Mutating a nanobody against a bacterial toxin

The target is a bacterial toxin, or possibly one domain of it: MKFEWDEAKNSVLKKTRNVCFEDVLVAMSEDRLLDVVPHHNQERYAHQKLFIVKIRAYVYYVPFVEDDEKIFLKNIIPSRKYQKYYTQEKSNG

The starting nanobody, numbered sequentially along its chain: QVQLVESGGGLVQPGGSLRLSCAASGFRAIFMTKNWYRQVPGQGLEWVTSINFFGKTKYADSVKGRFTVSRDNPKSTVSLQMNSLKPEDTGVYYCMAGFSADGGDEHWGQGTQVTVSS

Here is the predicted structure of the unmutated complex.
């Protein structure tokens, strides 16, 4: 299975968020893939799924689509929800 | 829903070989790290090996050089080739899938018996 993305989008992410799609692949290969879930907005983004990944100190969702041969990464979005969930230790009770 | 089914266990003489298989179902399982654990009689559960989505492997010292884990992502299967088997390798072998070493979302198969005896 092959990973692909839009290089123009990747360049924008590097400039504006200091992350890129290569960072996602490194995070996944170093066991920092935290979950894979359906996109939270199925009305607008049906068939999209999210990688939940930790890149350096932050947790991001990475919307993607896939077919039999490819995974196409669409974006890298910082997540307050997943950041809070994974950094507050699940069993603070 | 993630489901795991192990197969390939059996009886083998010391020095022999077996190949275990773990079939995973569910979309999330494709991306999960797969682990093999074993339950040796009279002992606790022992981690044996892992392989992540990208094929990065880790092995317990007791099996290095004898066991090889591999995965086939399109088929959603993981295999464990066990060579140079010893009586102390006898046990029930379990496949486990998850995303985090902290164990929050772990999925276990029912196990397959491996018996190494002359």
């Amino acid at each position: 299975m092959k990973f692909e993305w839009d290089e123009a989008k990747n360049s924008v992410l590097k400039k504006t968020r200091n992350v890129c799609f290569e960072d996602v692949l490194v995070a996944m290969s170093e066991d920092r893939l935290l979950d894979v879930v359906p996109h939270h907005n199925q009305e607008r983004y049906a068939h999209q799924k999210l990688f939940i990944v930790k890149i350096r100190a932050y947790v991001y969702y990475v919307p993607f689509v896939e077919d039999d041969e490819k995974i196409f990464l669409k974006n890298i979005i910082p997540s307050r929800k997943y950041q809070k969930y994974y950094t507050q230790e699940k069993s603070n009770g | 829903q993630v489901q795991l089914v192990e197969s390939g266990g059996g009886l083998v003489q010391p020095g022999g070989s077996l190949r275990l298989s773990c079939a995973a179902s569910g979309f999330r399982a494709i991306f999960m790290t797969k682990n093999w654990y074993r339950q040796v009689p009279g002992q606790g559960l022992e981690w044996v090996t892992s392989i992540n989505f990208f094929g990065k492997t880790k092995y317990a010292d007791s099996v290095k050089g004898r066991f090889t884990v591999s995965r086939d992502n399109p088929k959603s299967t993981v295999s464990l080739q066990m060579n140079s088997l010893k009586p102390e390798d006898t046990g029930v072998y379990y496949c486990m899938a998850g995303f985090s070493a902290d164990g929050g979302d772990e999925h276990w198969g029912q196990g397959t018996q491996v018996t190494v005896s002359s």

All structures and effects described here come from computed predictions, not measurements, and may not reflect real binding.

Mutant 1 carries F27D and F99Y. The binder's Phe27 lies against target Val36 and Lys49, and its Phe99 covers target Leu33 through Val36. Does the binder now attach better?

Prediction: No, less well, so the starting design stays. Tyr99 keeps the old contacts, but Asp27 only grazes Lys49. A small charged group probably cannot replace the ring's nonpolar contact.

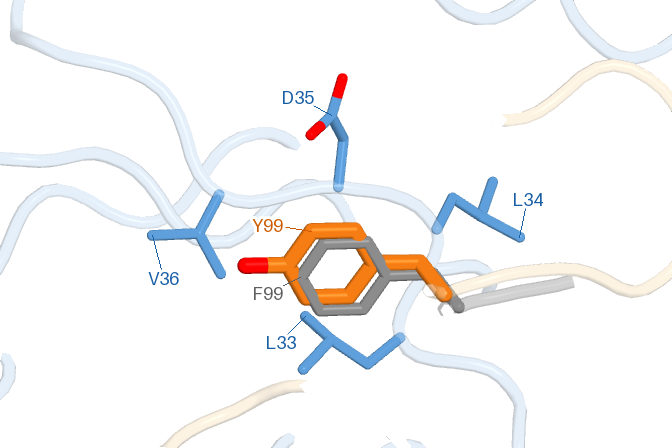
F99Y beside target Leu33 to Val36, with the old side chain gray, the new one orange and target residues blue. The close-ups each come from a single predicted structure, whose polar contacts are dashed; a bond that most other predictions lack is treated as absent in the text.

Mutant 2 carries F53N and A101Y. In the binder, Phe53 (CDR2) touches target Phe3, while Ala101 (CDR3) has no steady partner. Should it bind worse than the running best?

Prediction: No, better, and both mutations carry forward. Asn53 makes little contact, but Tyr101 reaches target Leu34, Tyr86 and Lys90. That added surface is the likely benefit.

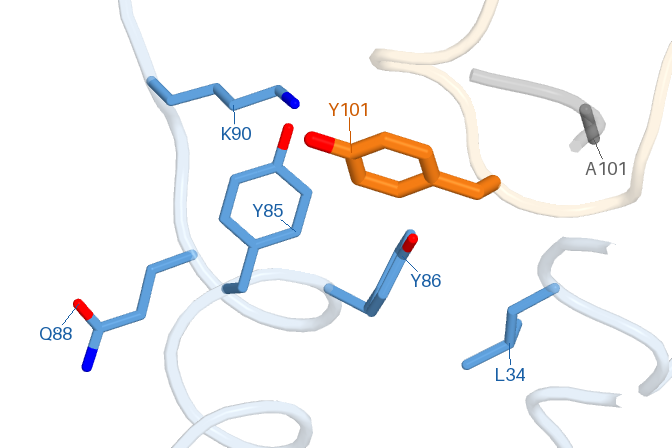
A101Y near target Leu34, Tyr85, Tyr86 and Lys90, with the old binder overlaid on the new pose.

Mutant 3 carries F31L and Y101N. The binder's Phe31 (CDR1) nestles among target Met28, Leu33, Val36, Phe51 and Ile71, and Tyr101 sits as just described. Does the target gain a stronger partner?

Prediction: No, a far weaker one. Leu31 touches target Met1, Val36 and Phe51, and Asn101 only hydrogen-bonds to the Leu34 backbone. Both smaller residues probably leave nonpolar surface uncovered.

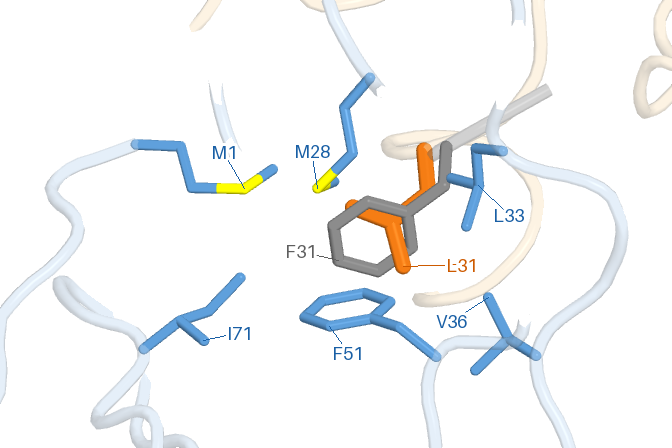
F31L among target Met28, Leu33, Val36, Phe51 and Ile71.

Mutant 4 carries R28Y, N53K, K56I and S100F. The binder's Arg28 forms a salt bridge with target Asp35 and bonds to the Val36 backbone. Its Ser100 bonds to the backbone of target Asp31 and Leu33, while Asn53 and Lys56 make only glancing contact. Would swapping it in improve our hit?

Prediction: No, a major setback. No reliable binding pose emerges, so contacts cannot explain the result.

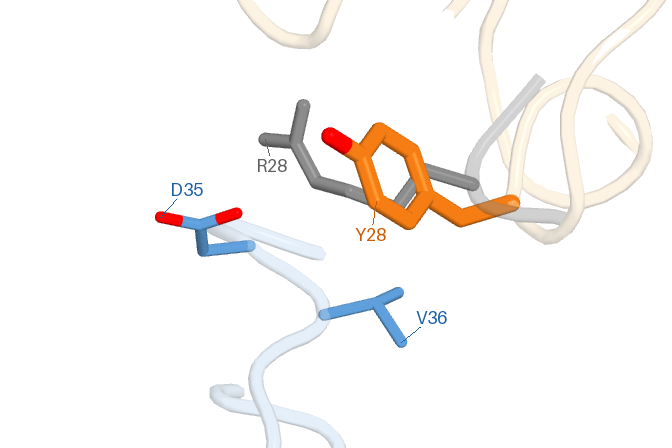
R28Y near target Asp35 and Val36, with the mutant overlaid on the earlier pose.

Mutant 5 carries F31Y and Y101A. The binder's Phe31 occupies the nonpolar patch around target Phe51, and Tyr101 rests on target Leu34, Tyr86 and Lys90. Does it attach better?

Prediction: No, much less well. Tyr31 gains a hydrogen bond to target Glu66, but Ala101 has no steady contact. Losing the ring at 101 plausibly outweighs the new bond.

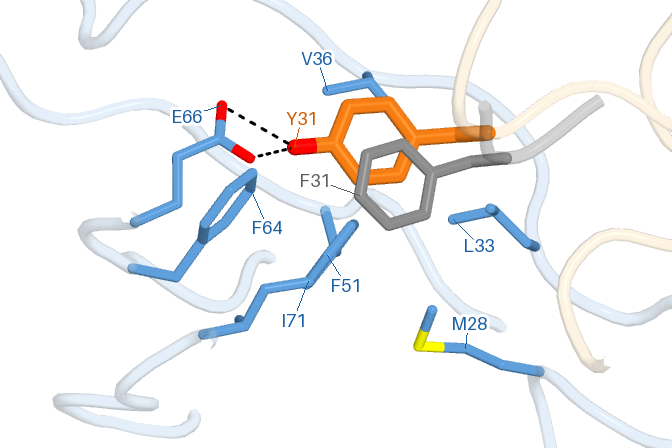
F31Y beside target Val36, Phe51, Phe64 and Glu66.

Mutant 6 carries F54Y and Y101Q. The binder's Phe54 lies on target Phe3, Leu25, Met28 and Ser29, and Tyr101 on the patch by target Tyr86. Should it bind worse than the running best?

Prediction: Yes, far worse. Tyr54 loses Phe3 and Leu25, and Gln101 holds nothing steadily. Added polarity may suit neither site.

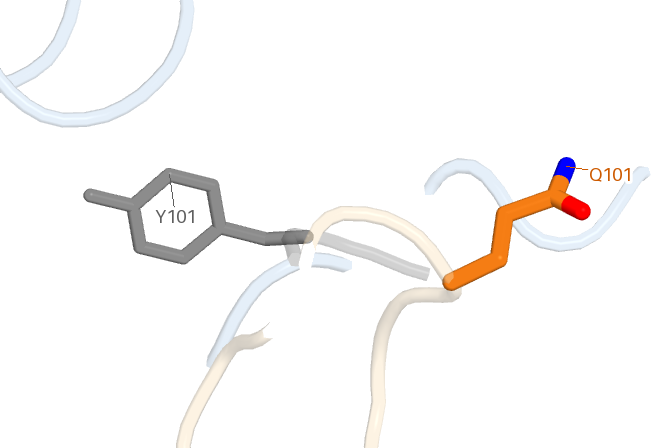
Y101Q, with the old binder overlaid on the new pose and no target residue near enough to draw.

Mutant 7 carries R28Y and S100A. The binder's Arg28 pairs with target Asp35, and Ser100 bonds to the backbone of target Asp31 and Leu33. Does the target gain a stronger partner?

Prediction: Yes, a stronger one, which becomes the running best. Tyr28 trades the salt bridge for contact with target Val36 and Lys49. Ala100 keeps the backbone bond to Leu33 and touches Leu34, while binder Tyr101 gains a backbone bond to Leu34. CDR3 seems to settle more snugly along the target's strand.

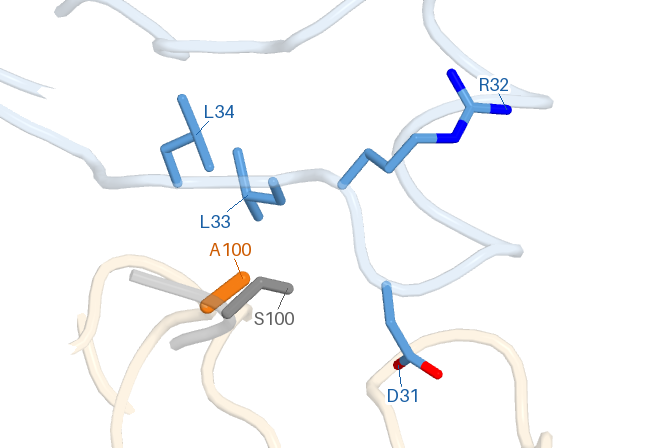
S100A alongside target Asp31, Arg32, Leu33 and Leu34.

Mutant 8 carries Y101K and G103V. The binder's Tyr101 now covers target Leu34, Tyr85 and Tyr86, and Gly103 brushes target Lys90. Would swapping it in improve our hit?

Prediction: No, a large setback. Lys101 still touches Tyr86 and forms a salt bridge with target Asp35, but loses Leu34 and Tyr85. Val103 finds no partner. The charge pair apparently cannot make up for these losses.

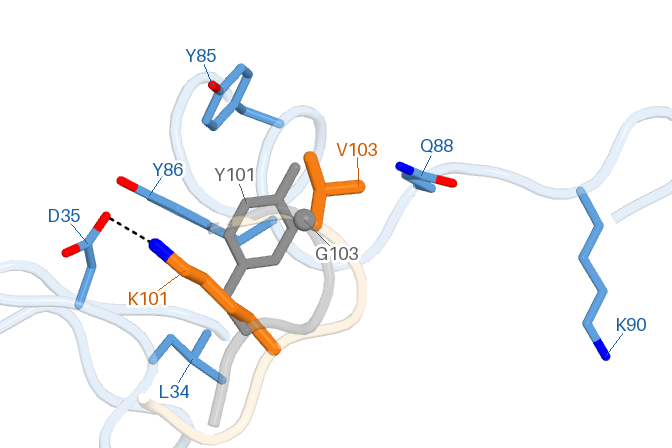
Y101K and G103V near target Leu34, Asp35, Tyr85, Tyr86 and Lys90.

Mutant 9 carries Y28A, F31Y, F54M and D102P. The binder's Tyr28 touches target Val36 and Lys49, and its Phe31 touches Val36, Phe51 and Ile71. Its Phe54 meets target Phe3, Met28 and Ser29, while Asp102 has no steady partner. Does it attach better?

Prediction: Yes, better, and all four mutations carry forward. Tyr31 adds target Met1, Phe64 and a hydrogen bond to Glu66, and binder Phe27 shifts onto target Val36, Val37 and Pro38. Ala28 keeps Val36, Met54 keeps the old contacts, and Pro102 stays free. Tyrosine plausibly suits a greasy pocket with an acidic rim, though no mutation is tested alone.

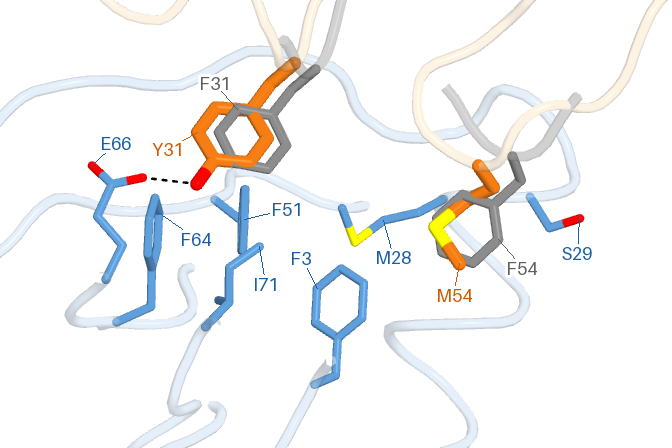
F31Y and F54M among target Phe3, Met28, Ser29, Phe51, Phe64 and Glu66.

Mutant 10 carries A28V, N52I, M54F and F99M. The binder's Ala28 touches target Val36, and Asn52 hydrogen-bonds to target Ser29 and Asp31. Its Met54 sits by target Phe3, and Phe99 spans target Leu33 through Val36. Should it bind worse than the running best?

Prediction: Yes, far worse, with no dependable pose. Isoleucine cannot make asparagine's side-chain hydrogen bonds, but the cause remains uncertain.

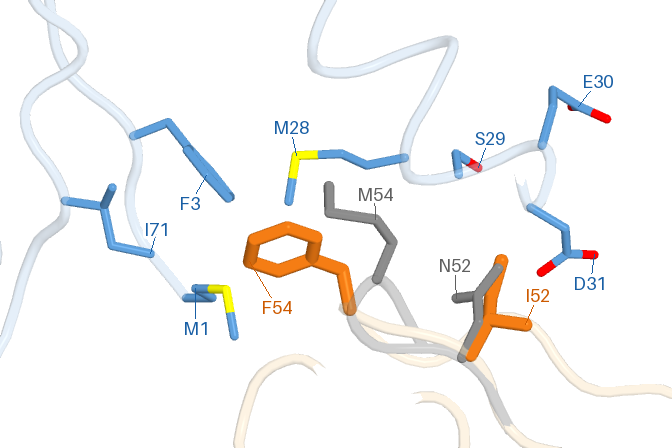
M54F and N52I near target Phe3, Met28, Ser29 and Asp31, with the mutant overlaid on the earlier pose.

Mutant 11 carries F27L, Y31L, N53D and Y101R. The binder's Phe27 lies by target Pro38, Tyr31 fills the Phe51 pocket, Asn53 skims target Met28, and Tyr101 covers the Tyr86 patch. Does the target gain a stronger partner?

Prediction: No, a much weaker one. Leu27 moves to target Phe64 and Glu66, Leu31 keeps only Phe51, and Asp53 remains peripheral. Arg101 pairs with target Asp35, but binder Ala100 loses its hold on the strand. Removing three rings probably spoils the fit.

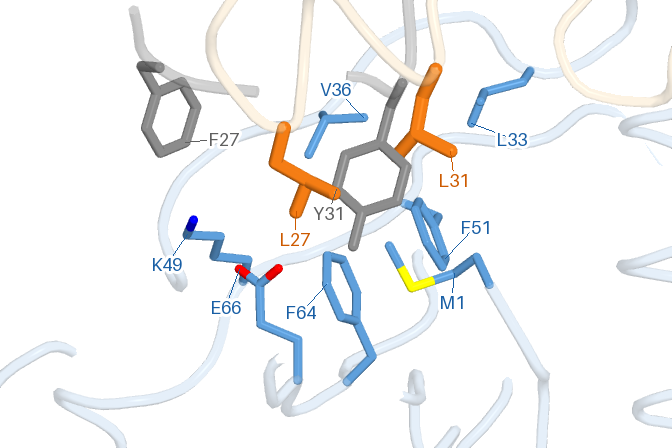
Y31L and F27L near target Val36, Lys49, Phe51, Phe64 and Glu66.

Mutant 12 carries I30Y, F99L, A100Y and Y101E. The binder's Ile30 grazes target Met1 and Glu66, while Phe99, Ala100 and Tyr101 line the target strand around Leu34. Would swapping it in improve our hit?

Prediction: No, a severe setback, and the binder cannot be placed with confidence. Changing three adjacent strand-facing residues may disrupt the backbone pairing.

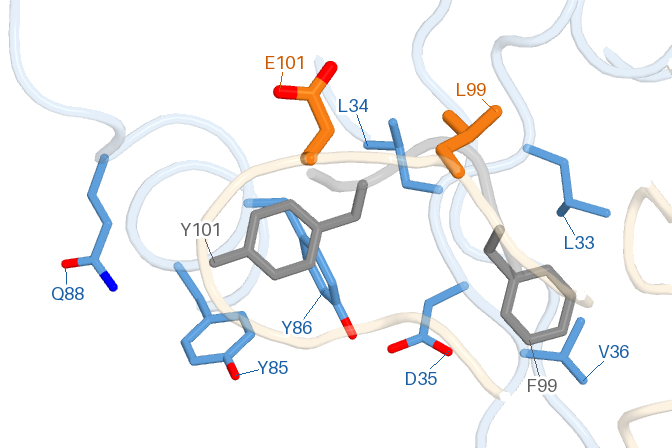
F99L and Y101E near target Leu33 to Val36, Tyr85 and Tyr86, with the mutant overlaid on the earlier pose.

Mutant 13 carries N53R and M54W. The binder's Asn53 skims target Met1, Met28 and Leu33, and its Met54 rests on target Phe3, Met28 and Ser29. Does it attach better?

Prediction: No, far less well. The pose is too uncertain to read, though two larger neighbours might crowd this surface.

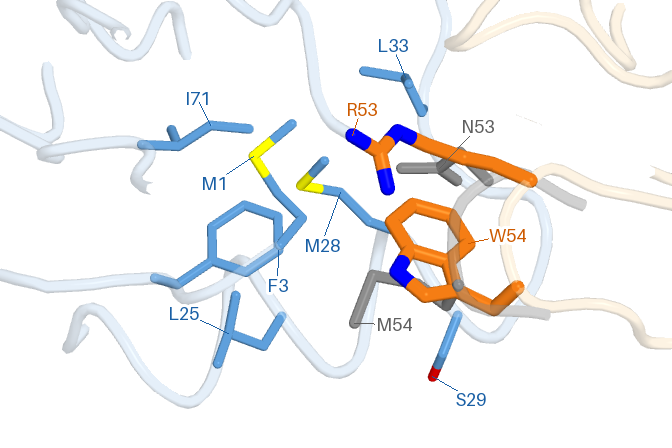
M54W and N53R near target Met1, Phe3, Met28, Ser29 and Leu33.

Mutant 14 carries A28M, K56Y, F99K and Y101I. The binder's Ala28 touches target Val36, Lys56 pairs with target Glu30, and Phe99 and Tyr101 both lean on target Leu34. Should it bind worse than the running best?

Prediction: Yes, far worse, with no trustworthy pose. Losing two rings and a salt bridge could each contribute.

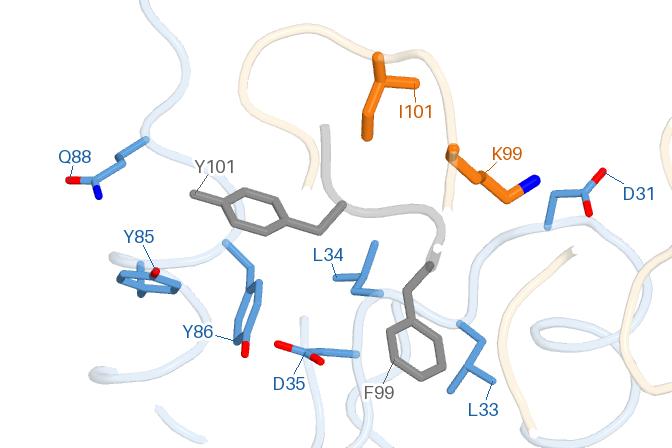
F99K and Y101I near target Leu33, Leu34, Asp35 and Tyr86, with the mutant overlaid on the earlier pose.

Mutant 15 carries T33G and Y101D. The binder's Thr33 brushes target Asp31, while Tyr101 covers target Leu34, Tyr85 and Tyr86 and bonds to the backbone of the first two. Does the target gain a stronger partner?

Prediction: No, a far weaker one. Gly33 has no steady contact, and Asp101 keeps only Tyr86. A short acid probably suits this largely nonpolar patch poorly.

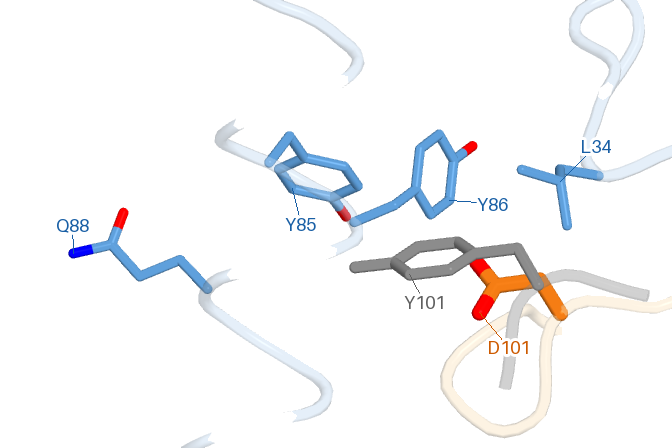
Y101D beside target Leu34, Tyr85, Tyr86 and Gln88.

Mutant 16 carries Y31F and K56S. The binder's Tyr31 fills the Phe51 pocket and bonds to target Glu66, and Lys56 pairs with target Glu30. Would swapping it in improve our hit?

Prediction: No, a large setback. Phe31 stays in the pocket without the hydrogen bond, Ser56 loses the salt bridge, and binder Phe27 leaves target Val37 and Pro38. Either lost polar link could be responsible.

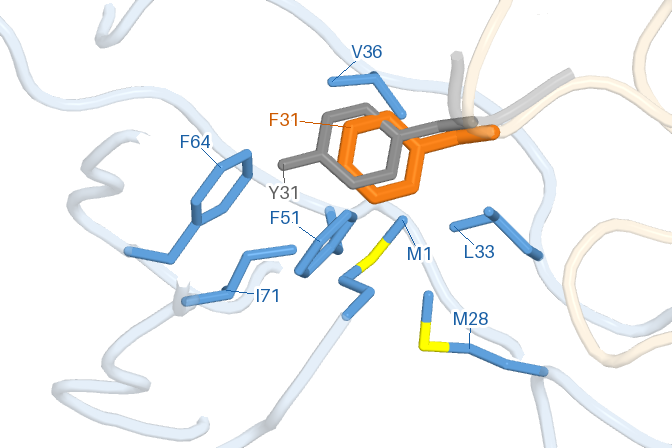
Y31F among target Val36, Phe51, Phe64 and Ile71.

The overall best is mutant 9, predicted to bind far better than the start. It carries R28A, F31Y, F53N, F54M, S100A, A101Y and D102P.

Its sequence: QVQLVESGGGLVQPGGSLRLSCAASGFAAIYMTKNWYRQVPGQGLEWVTSINNMGKTKYADSVKGRFTVSRDNPKSTVSLQMNSLKPEDTGVYYCMAGFAYPGGDEHWGQGTQVTVSS

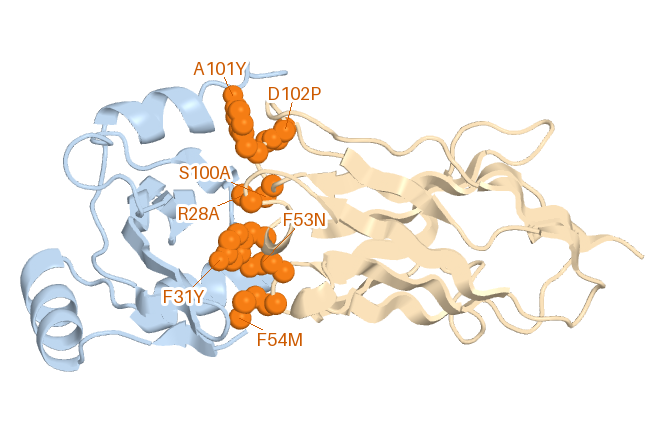
The final complex, with the target pale blue, the binder pale orange and side chains that differ from the start as orange spheres.

The predictions favor aromatic side chains around the target's Leu33 to Val36 stretch: binder Phe27 by Val36 and Pro38, Tyr31 in the Phe51 pocket within reach of Glu66, Phe99 along the strand, and Tyr101 against Leu34, Tyr85 and Tyr86. Every mutant that replaces Tyr101 fares far worse, though each also carries other mutations. A small residue at binder position 100 accompanies backbone pairing with the strand.

In CDR2, the favored design places nonpolar Met54 against target Phe3 and Met28, while Asn52, Lys56 and Lys58 supply hydrogen bonds and salt bridges to target Ser29, Glu30 and Asp31. The predictions argue against trading the key rings for smaller or charged residues, even for a salt bridge to target Asp35, and, more tentatively, against bulky residues at binder position 100 or at 53 and 54 together.